# A helical minibinder on the basic face of a LytTR-family domain

The target is a LytTR-family DNA-binding domain from Bacillales. Domains of this family bind DNA, and the site considered here is rich in arginine and lysine. That poses a mixed problem: a binder needs acidic groups to answer the positive charge, yet it must also cover polar and aromatic side chains lying between the charged ones. The binder is a small helical protein of 90 residues. Its structures and binding effects, like all those below, are computed estimates that experiments would have to confirm.

Target sequence: MLIQLSDIEVITSLGHLSQISTSEGKKYYFNKKLKELTYLEKHLFYRINQSTILNVDDIISFNVSANSRLEVVTKKQNTYLVSRHYAKNIKERLS

Starting binder: GTNEFIERFAGASDEELREVAEDVVEDLEDQGIEPTSRSIVEIIANWYELDLDVDKVAAAFAARLASGGEDDDEVSAALRLFEYVYELVQ

The predicted pose of the binder on its target:
């Protein structure tokens, strides 16, 4: 089964595997760590913390939380907290 | 290797190292894991996409931290980073 990259919402770390979640809510599991996937379409996929790579085209809003952390909300209304190190690059993409 | 890790922090001020340590602690807390030489090296390697053997580098720094201070100024910034992370989590 082929997965179109544009259909991916988020890729998350799950132990030794990566979980790919699509915008339609389907989940797929690959025996690859996130660092092996960070080069996928770099203008589309941004690492936002140690456990998460996010499709920035799915982001519908963002704000700064009470702890001065960047939070992003996706089309499925999922909220993701962005680490301060990774926020620098994604902020430029969002502005 | 270990030299790539050391070079990343060469010439860093104490203020810069403390900011790095704070961001490392944030990433550790997000993952719910304890600070160790391995987890710290892995976070840094992921941040900067360093091509290094995390276990080997972590073991080298663990050994240096256990043996106490060193005269090698090039290594001292990287060692202070580990120390600042451990300070923040105590």

On the target, Arg69 and Arg84 supply much of the charge, Gln50 and Ser83 offer polar groups, and His85 and Tyr86 add aromatic surface. The starting binder meets them mainly with helices 2 and 3. Its Glu26 and Asp30 pair with target Arg69, Asp27 and Asn46 hydrogen-bond to target Gln50, and Trp47 lies against target His85 and Tyr86. This binder is the first template; a mutant replaces it only when its predicted binding is better.

## E26D, N46Y and E49L

Glu26, on helix 2, forms a salt bridge with target Arg69, lies against Arg84 and hydrogen-bonds to that residue's backbone. Asn46, on helix 3, sits on target Arg47 and hydrogen-bonds to Gln50. Glu49, in the loop that follows, forms a salt bridge with target Lys42.

Introducing E26D, N46Y and E49L into the binder is predicted to lower its affinity for the target by a large margin, so the starting template stays. The model finds no reliable placement for this mutant, which leaves no new contacts to read. Asp is shorter than Glu and may not serve the same arginines, but the three mutations cannot be separated.

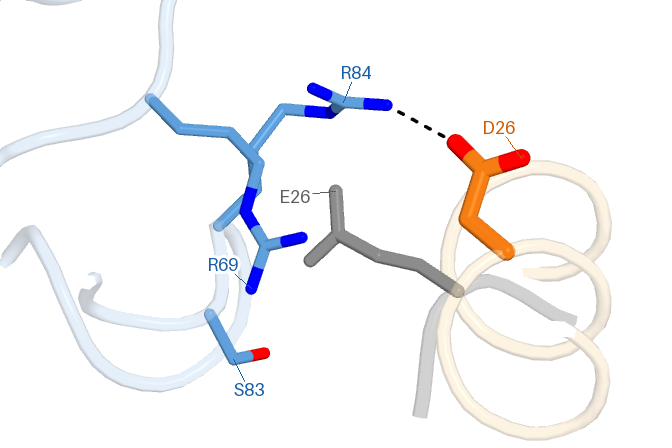
Close-up of E26D, with the old side chain in gray, the new one in orange and the target's Arg69, Ser83 and Arg84 in blue. Only one of the repeated predictions is pictured each time, with dashes for its possible hydrogen bonds; some don't hold up in repeat predictions, and the text doesn't count them.

## I43V

Ile43, on helix 3, rests against target Gln50. Val keeps the branched, nonpolar character but is slightly smaller.

Computed for I43V: tighter binding to the target. The mutant becomes the template. Val43 still rests on Gln50, while binder Asp27 gains a hydrogen bond to target Ser83 and the backbone of Asn46 gains one to Tyr86. The smaller side chain may let these neighbors settle closer, though the contacts alone do not prove it.

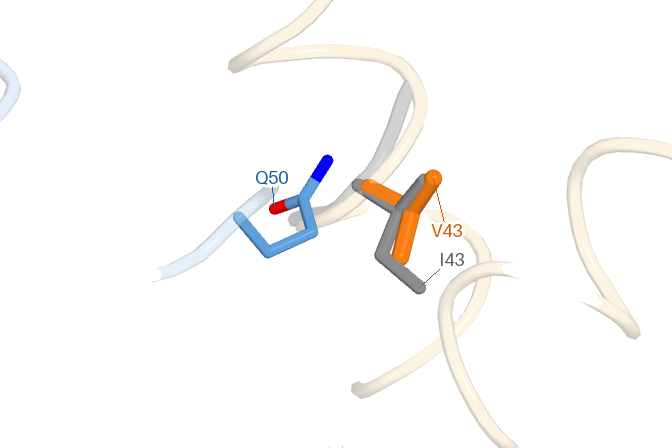
Close-up of I43V beside target Gln50.

## E26N, D30L and W47I

In the current template, Glu26 forms salt bridges with both target Arg69 and Arg84. Asp30, one turn further along helix 2, pairs with Arg69, and Trp47 covers His85 and Tyr86.

Carrying E26N, D30L and W47I, the binder is predicted to be severely impaired in binding relative to the template, which is kept. No dependable pose emerges. Two of the mutations remove negative charge facing arginines, a likely contributor, but W47I changes the aromatic contact at the same time and its share is unknown.

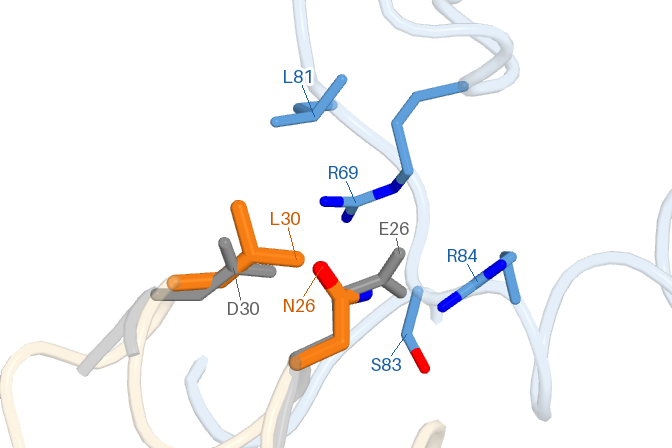
Close-up of E26N and D30L, laid onto the earlier design's pose, with target Arg69, Leu81, Ser83 and Arg84.

## D27M

Asp27, on helix 2, hydrogen-bonds to target Gln50 and Ser83 and also lies against Gln50. Met is longer, flexible and uncharged.

Introducing D27M into the binder is predicted to lower its affinity for the target greatly, and the template is unchanged. The model cannot place the mutant with confidence. As a lone mutation, this result belongs to position 27 in this template: Met probably cannot make up here for the polar contacts that Asp provided.

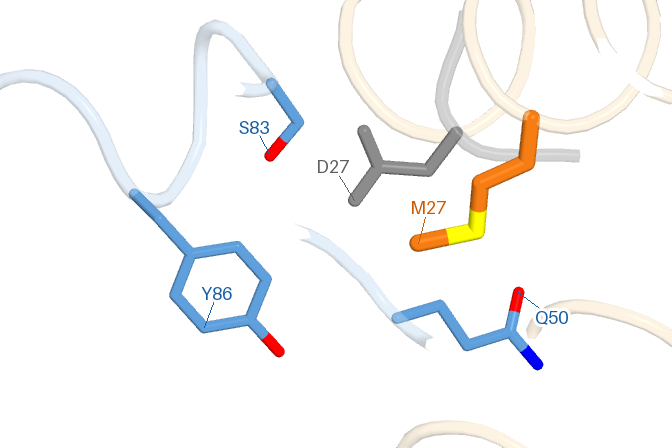
Close-up of D27M with target Gln50, Ser83 and Tyr86.

## E26Y

This mutation again addresses Glu26, with its salt bridges to target Arg69 and Arg84 and its hydrogen bond to the backbone of Arg84. Tyr brings a large aromatic ring and no negative charge.

Computed for E26Y: much weaker binding to the target. The template stays as it was, and the mutant's binding mode is left unresolved. Since nothing else changes, the predicted loss can be assigned to this position. The missing charge between two arginines is the simplest explanation.

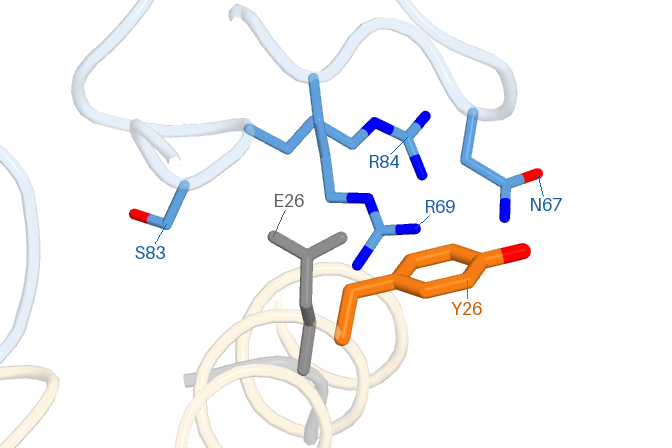
Close-up of E26Y with target Asn67, Arg69, Ser83 and Arg84.

## D23Y, E42S and V43T

Asp23, near the start of helix 2, makes only slight contact with target Arg84. Glu42, on helix 3, is similarly marginal to Gln50, whereas Val43 rests firmly on Gln50.

Carrying D23Y, E42S and V43T, the binder is predicted to be far poorer in binding than the template, which is retained. There is no trustworthy complex to inspect. Losing an acidic group near Arg84 may contribute, but the result does not say which mutation matters most.

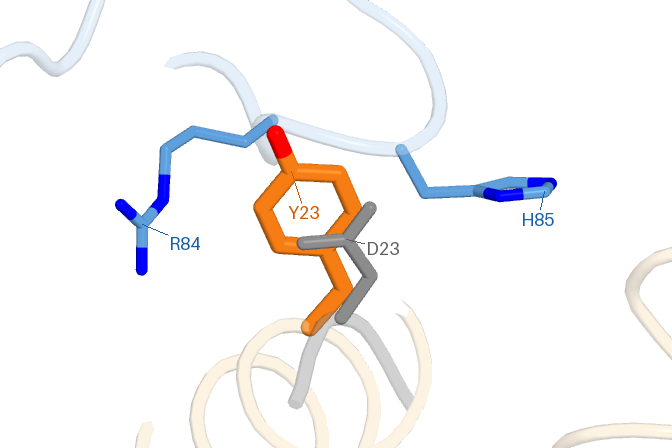
Close-up of D23Y with target Arg84 and His85.

## E26I, V43L and Y48W

Glu26 holds the two target arginines, Val43 lies on Gln50, and Tyr48, on helix 3, stacks its bulk against His85.

Introducing E26I, V43L and Y48W into the binder is predicted to lower its affinity for the target sharply. The template does not change, and the mutant's interface remains undefined. Ile26 cannot pair with the arginines, which probably hurts. Whether Leu43 or Trp48 would be tolerated alone is left open.

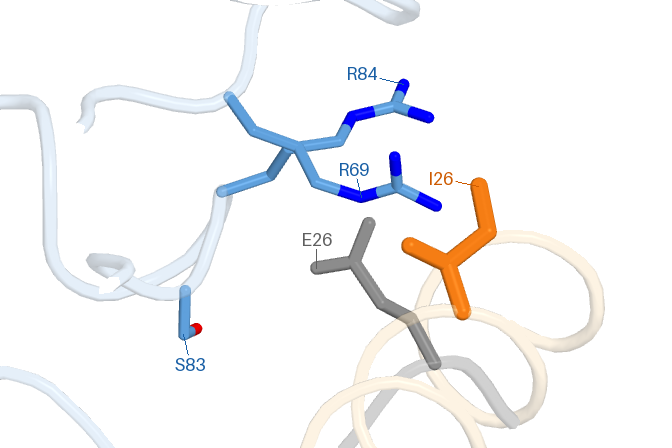
Close-up of E26I with target Arg69, Ser83 and Arg84.

## Q31E, V43I and W47M

Gln31, on helix 2, and Val43 both rest on target Gln50. Trp47 covers His85 and Tyr86. The mutations add a negative charge at 31, restore the original Ile at 43, and exchange a broad aromatic for a slimmer nonpolar chain at 47.

Computed for Q31E, V43I and W47M: tighter binding to the target. All three are carried forward in the new template. Glu31 keeps its contact with Gln50 and adds a hydrogen bond to Ser51. Ile43 stays on Gln50. Met47 still covers His85, and its backbone now hydrogen-bonds to that residue; Asp23 also comes to rest on His85. The added polar contacts may help, but the gain belongs to the set.

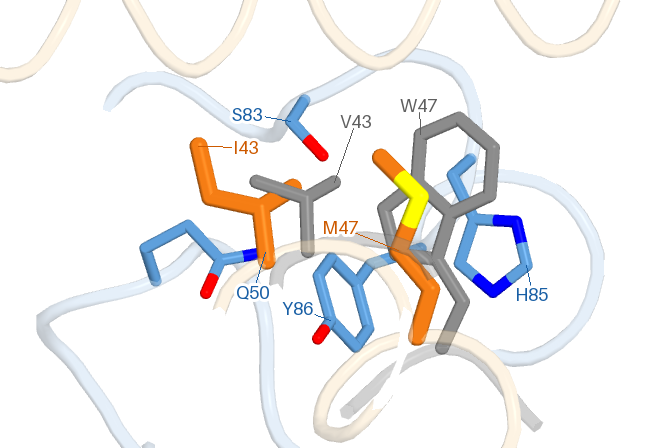
Close-up of W47M and V43I with target Gln50, Ser83, His85 and Tyr86.

## D30P, M47Q and L50E

Asp30 pairs with target Arg69. Met47 lies on His85 and bonds to it through its backbone. Leu50, in a loop, only grazes Lys35.

Carrying D30P, M47Q and L50E, the binder is predicted to be badly impaired in binding relative to the template, which remains in place. The model offers no settled arrangement. Pro, like Leu earlier at position 30, lacks the charge that answers Arg69; that is a plausible cause, though not an isolated one.

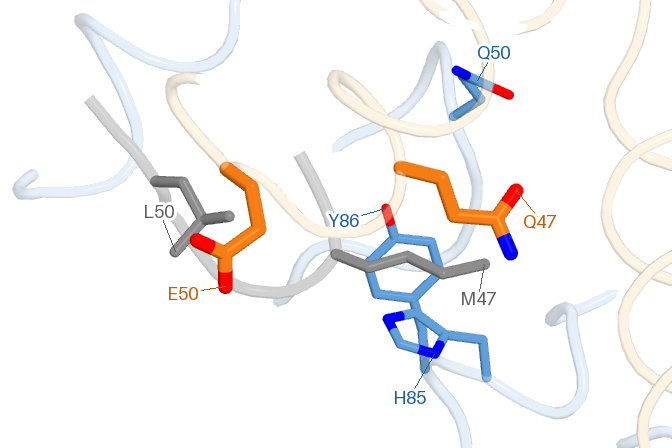
Close-up of M47Q and L50E with target Gln50, His85 and Tyr86.

## D23Q, N46R and E49Q

Asp23 now forms a salt bridge with target Arg84 and lies against His85. Asn46 sits on Arg47, hydrogen-bonds to Gln50 and reaches Tyr86 through its backbone. Glu49 has only a light contact with Lys42.

Introducing D23Q, N46R and E49Q into the binder is predicted to lower its affinity for the target by a wide margin, so the template holds. Again the pose is too uncertain to interpret. Gln23 is neutral and cannot keep the salt bridge to Arg84, which may be part of the loss.

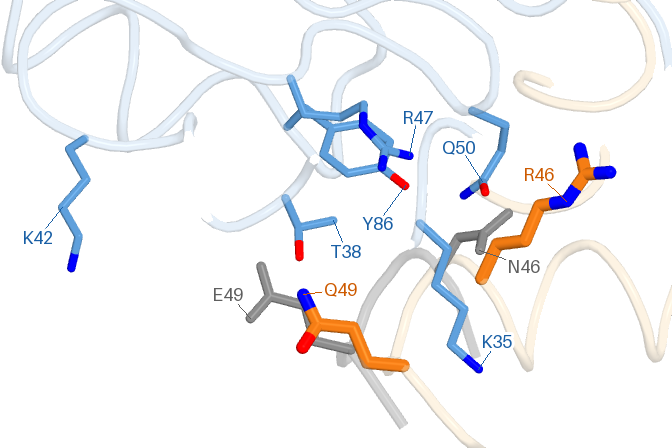
Close-up of N46R and E49Q with target Lys35, Thr38, Lys42, Arg47, Gln50 and Tyr86.

## D27M, E42D and A60E

Asp27 hydrogen-bonds to target Gln50 and Ser83. Glu42 lies at the edge of Lys33, and Ala60, on helix 4, has no lasting contact with the target. D27M returns here in a different template and with two companions.

Computed for D27M, E42D and A60E: tighter binding to the target. The mutant becomes the template. Met27 gives up the hydrogen bonds of Asp27 but lies across Asn49, Gln50, Ser83 and Tyr86. Asp42 hydrogen-bonds to Gln50, and Glu31 now touches Asn49 and hydrogen-bonds to the backbones of Gln50 and Ser51. Glu60 still touches nothing on the target. Broader contact by Met27 may offset its lost polarity, but these data cannot tell whether the earlier changes or the new companions make it acceptable.

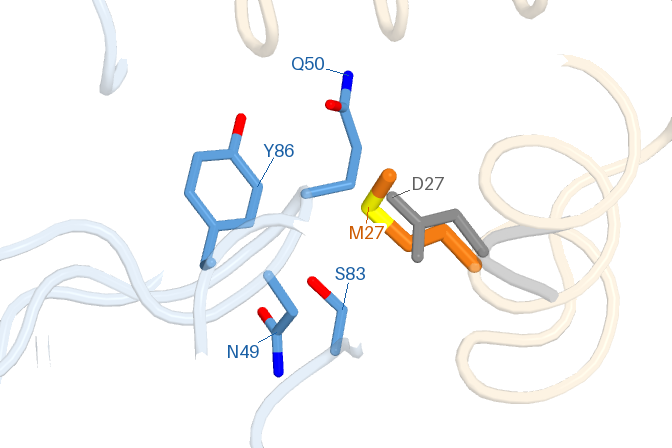
Close-up of D27M with target Asn49, Gln50, Ser83 and Tyr86.

## T2S, V75Y and F82L

Thr2 is on helix 1, and Val75 and Phe82 are on helix 5. None has a steady contact with the target.

Carrying T2S, V75Y and F82L, the binder is predicted to be much worse in binding than the template, which is kept. The new residues do not touch the target either, yet the interface shifts: Asp23 loses its salt bridge to Arg84 and Glu26 loses Arg69, while Asp30 gains a hydrogen bond to the backbone of Arg84. The lost charge pairs fit the decline, but how such distant mutations cause them is not clear from the contacts.

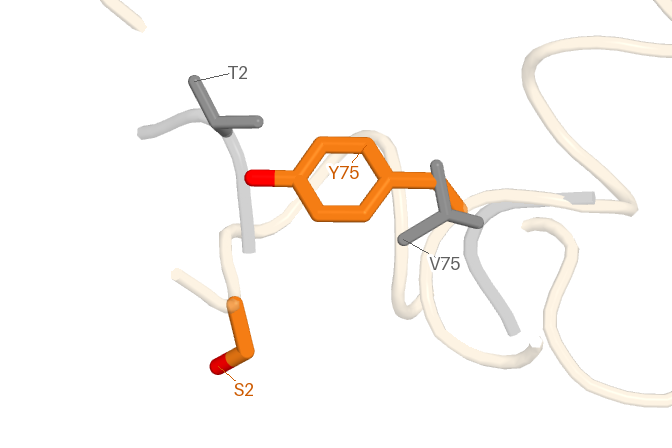
Close-up of T2S and V75Y, with the old binder laid onto the new pose and no target residue close enough to be drawn.

## S67A

Ser67, on helix 4, has no steady contact with the target. Ala removes its hydroxyl group.

Introducing S67A into the binder is predicted to keep its affinity for the target about the same. The template is not replaced. Ala67 makes no target contact either, which is consistent with the small effect.

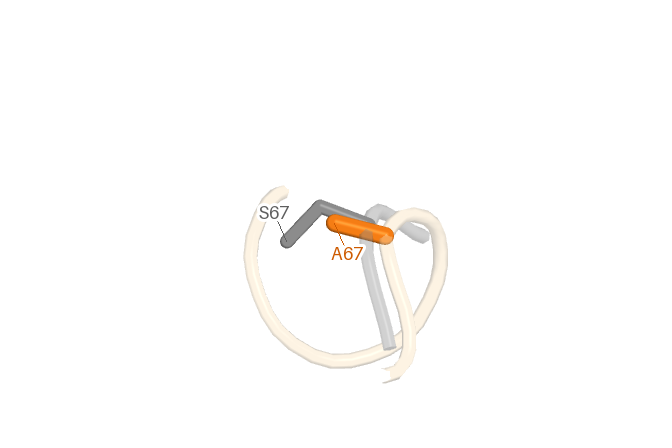
Close-up of S67A, where no target residue is close enough to be drawn.

## E31G, N46W and M47H

Glu31 lies on target Asn49 and Gln50 and hydrogen-bonds to Ser51 and to the backbones of Gln50 and Ser51. Asn46 spans Arg47 and Gln50. Met47 covers His85, with backbone hydrogen bonds to His85 and Tyr86.

Computed for E31G, N46W and M47H: far weaker binding to the target. The template stands, and no convincing bound pose is found. Gly has no side chain to replace Glu31's contacts, a probable cost, but the other two mutations may matter as much.

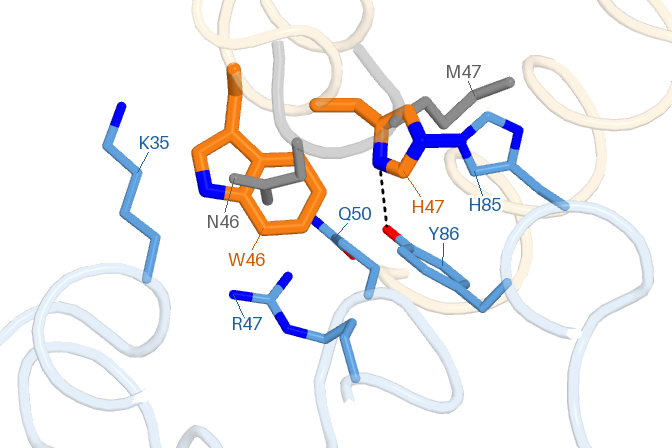
Close-up of N46W and M47H with target Lys35, Arg47, Gln50, His85 and Tyr86.

## I43A, N46D and M47R

These three neighbors on helix 3 contact target Gln50 (Ile43), Arg47 and Gln50 (Asn46), and His85 (Met47).

Carrying I43A, N46D and M47R, the binder is predicted to be heavily impaired in binding relative to the template, which is unchanged. The mutant's position on the target cannot be assigned. Ala43 offers less nonpolar surface than Ile, which may weaken the contact with Gln50; the separate contributions remain unknown.

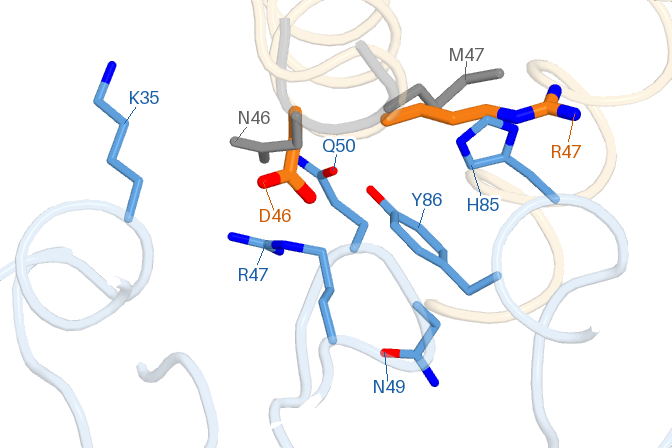
Close-up of N46D and M47R, laid onto the earlier design's pose, with target Lys35, Arg47, Asn49, Gln50, His85 and Tyr86.

## G69E

Gly69 is in a loop, without steady contact with the target. Glu adds a charged side chain.

Introducing G69E into the binder is predicted to keep its affinity for the target nearly level, and the template stays. Glu69 reaches no target residue, in line with the lack of a clear effect.

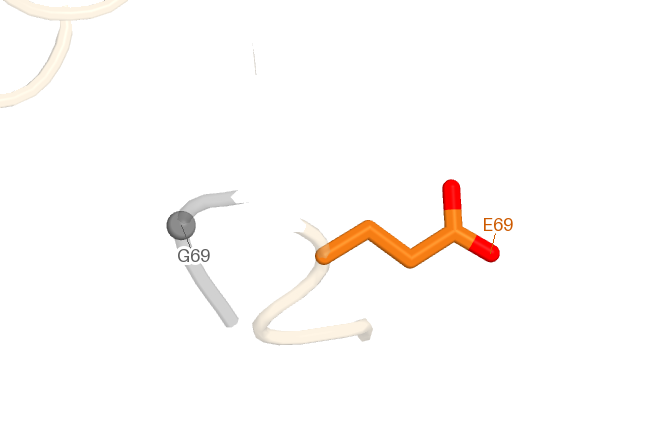
Close-up of G69E, with the old binder laid onto the new pose and no target residue close enough to be drawn.

## The best design

The best design overall is the template formed by D27M, E42D and A60E. Relative to the start it carries D27M, Q31E, E42D, W47M and A60E, with Ile43 back in its original form. Its predicted binding is far better than the starting binder's, and its modelled interface is well defined.

Final binder: GTNEFIERFAGASDEELREVAEDVVEMLEDEGIEPTSRSIVDIIANMYELDLDVDKVAAEFAARLASGGEDDDEVSAALRLFEYVYELVQ

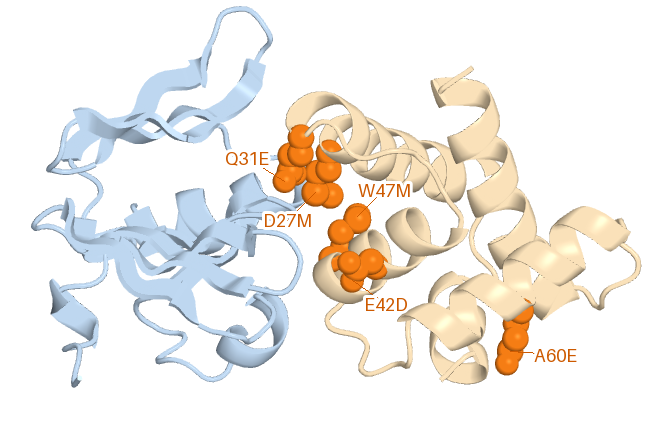
The whole final complex, with the target in pale blue, the binder in pale orange and the side chains that differ from the start as orange spheres.

## What this target wants from a binder

The predictions favor an acidic helix 2 facing target Arg69 and Arg84. Glu26 is the clearest case: Asp, Asn, Tyr and Ile all accompany large predicted losses, and Tyr does so alone. Keeping Asp23 and Asp30 is also favored, although their replacements were tested only in groups. Glu at 31 suits the polar stretch from Asn49 to Ser51.

On helix 3, a branched nonpolar residue at 43, either Val or Ile, suits target Gln50. Thr, Leu and Ala appear only in losing groups. Asn46 is best kept, since Tyr, Arg, Trp and Asp all come with losses, again never alone. At 47, Met looks suitable against His85, while Ile, Gln, His and Arg fare badly in company. Asp42 may help by bonding to Gln50.

Position 27 teaches caution: Met fails in one template and belongs to a better set in another. Residues away from the interface also deserve care. S67A and G69E change little, but the group on helices 1 and 5 is predicted to be costly. Finally, added positive charge is best avoided near this basic surface; binder Arg38 already sits close to target Lys33, a possible weak point that no mutation here tests.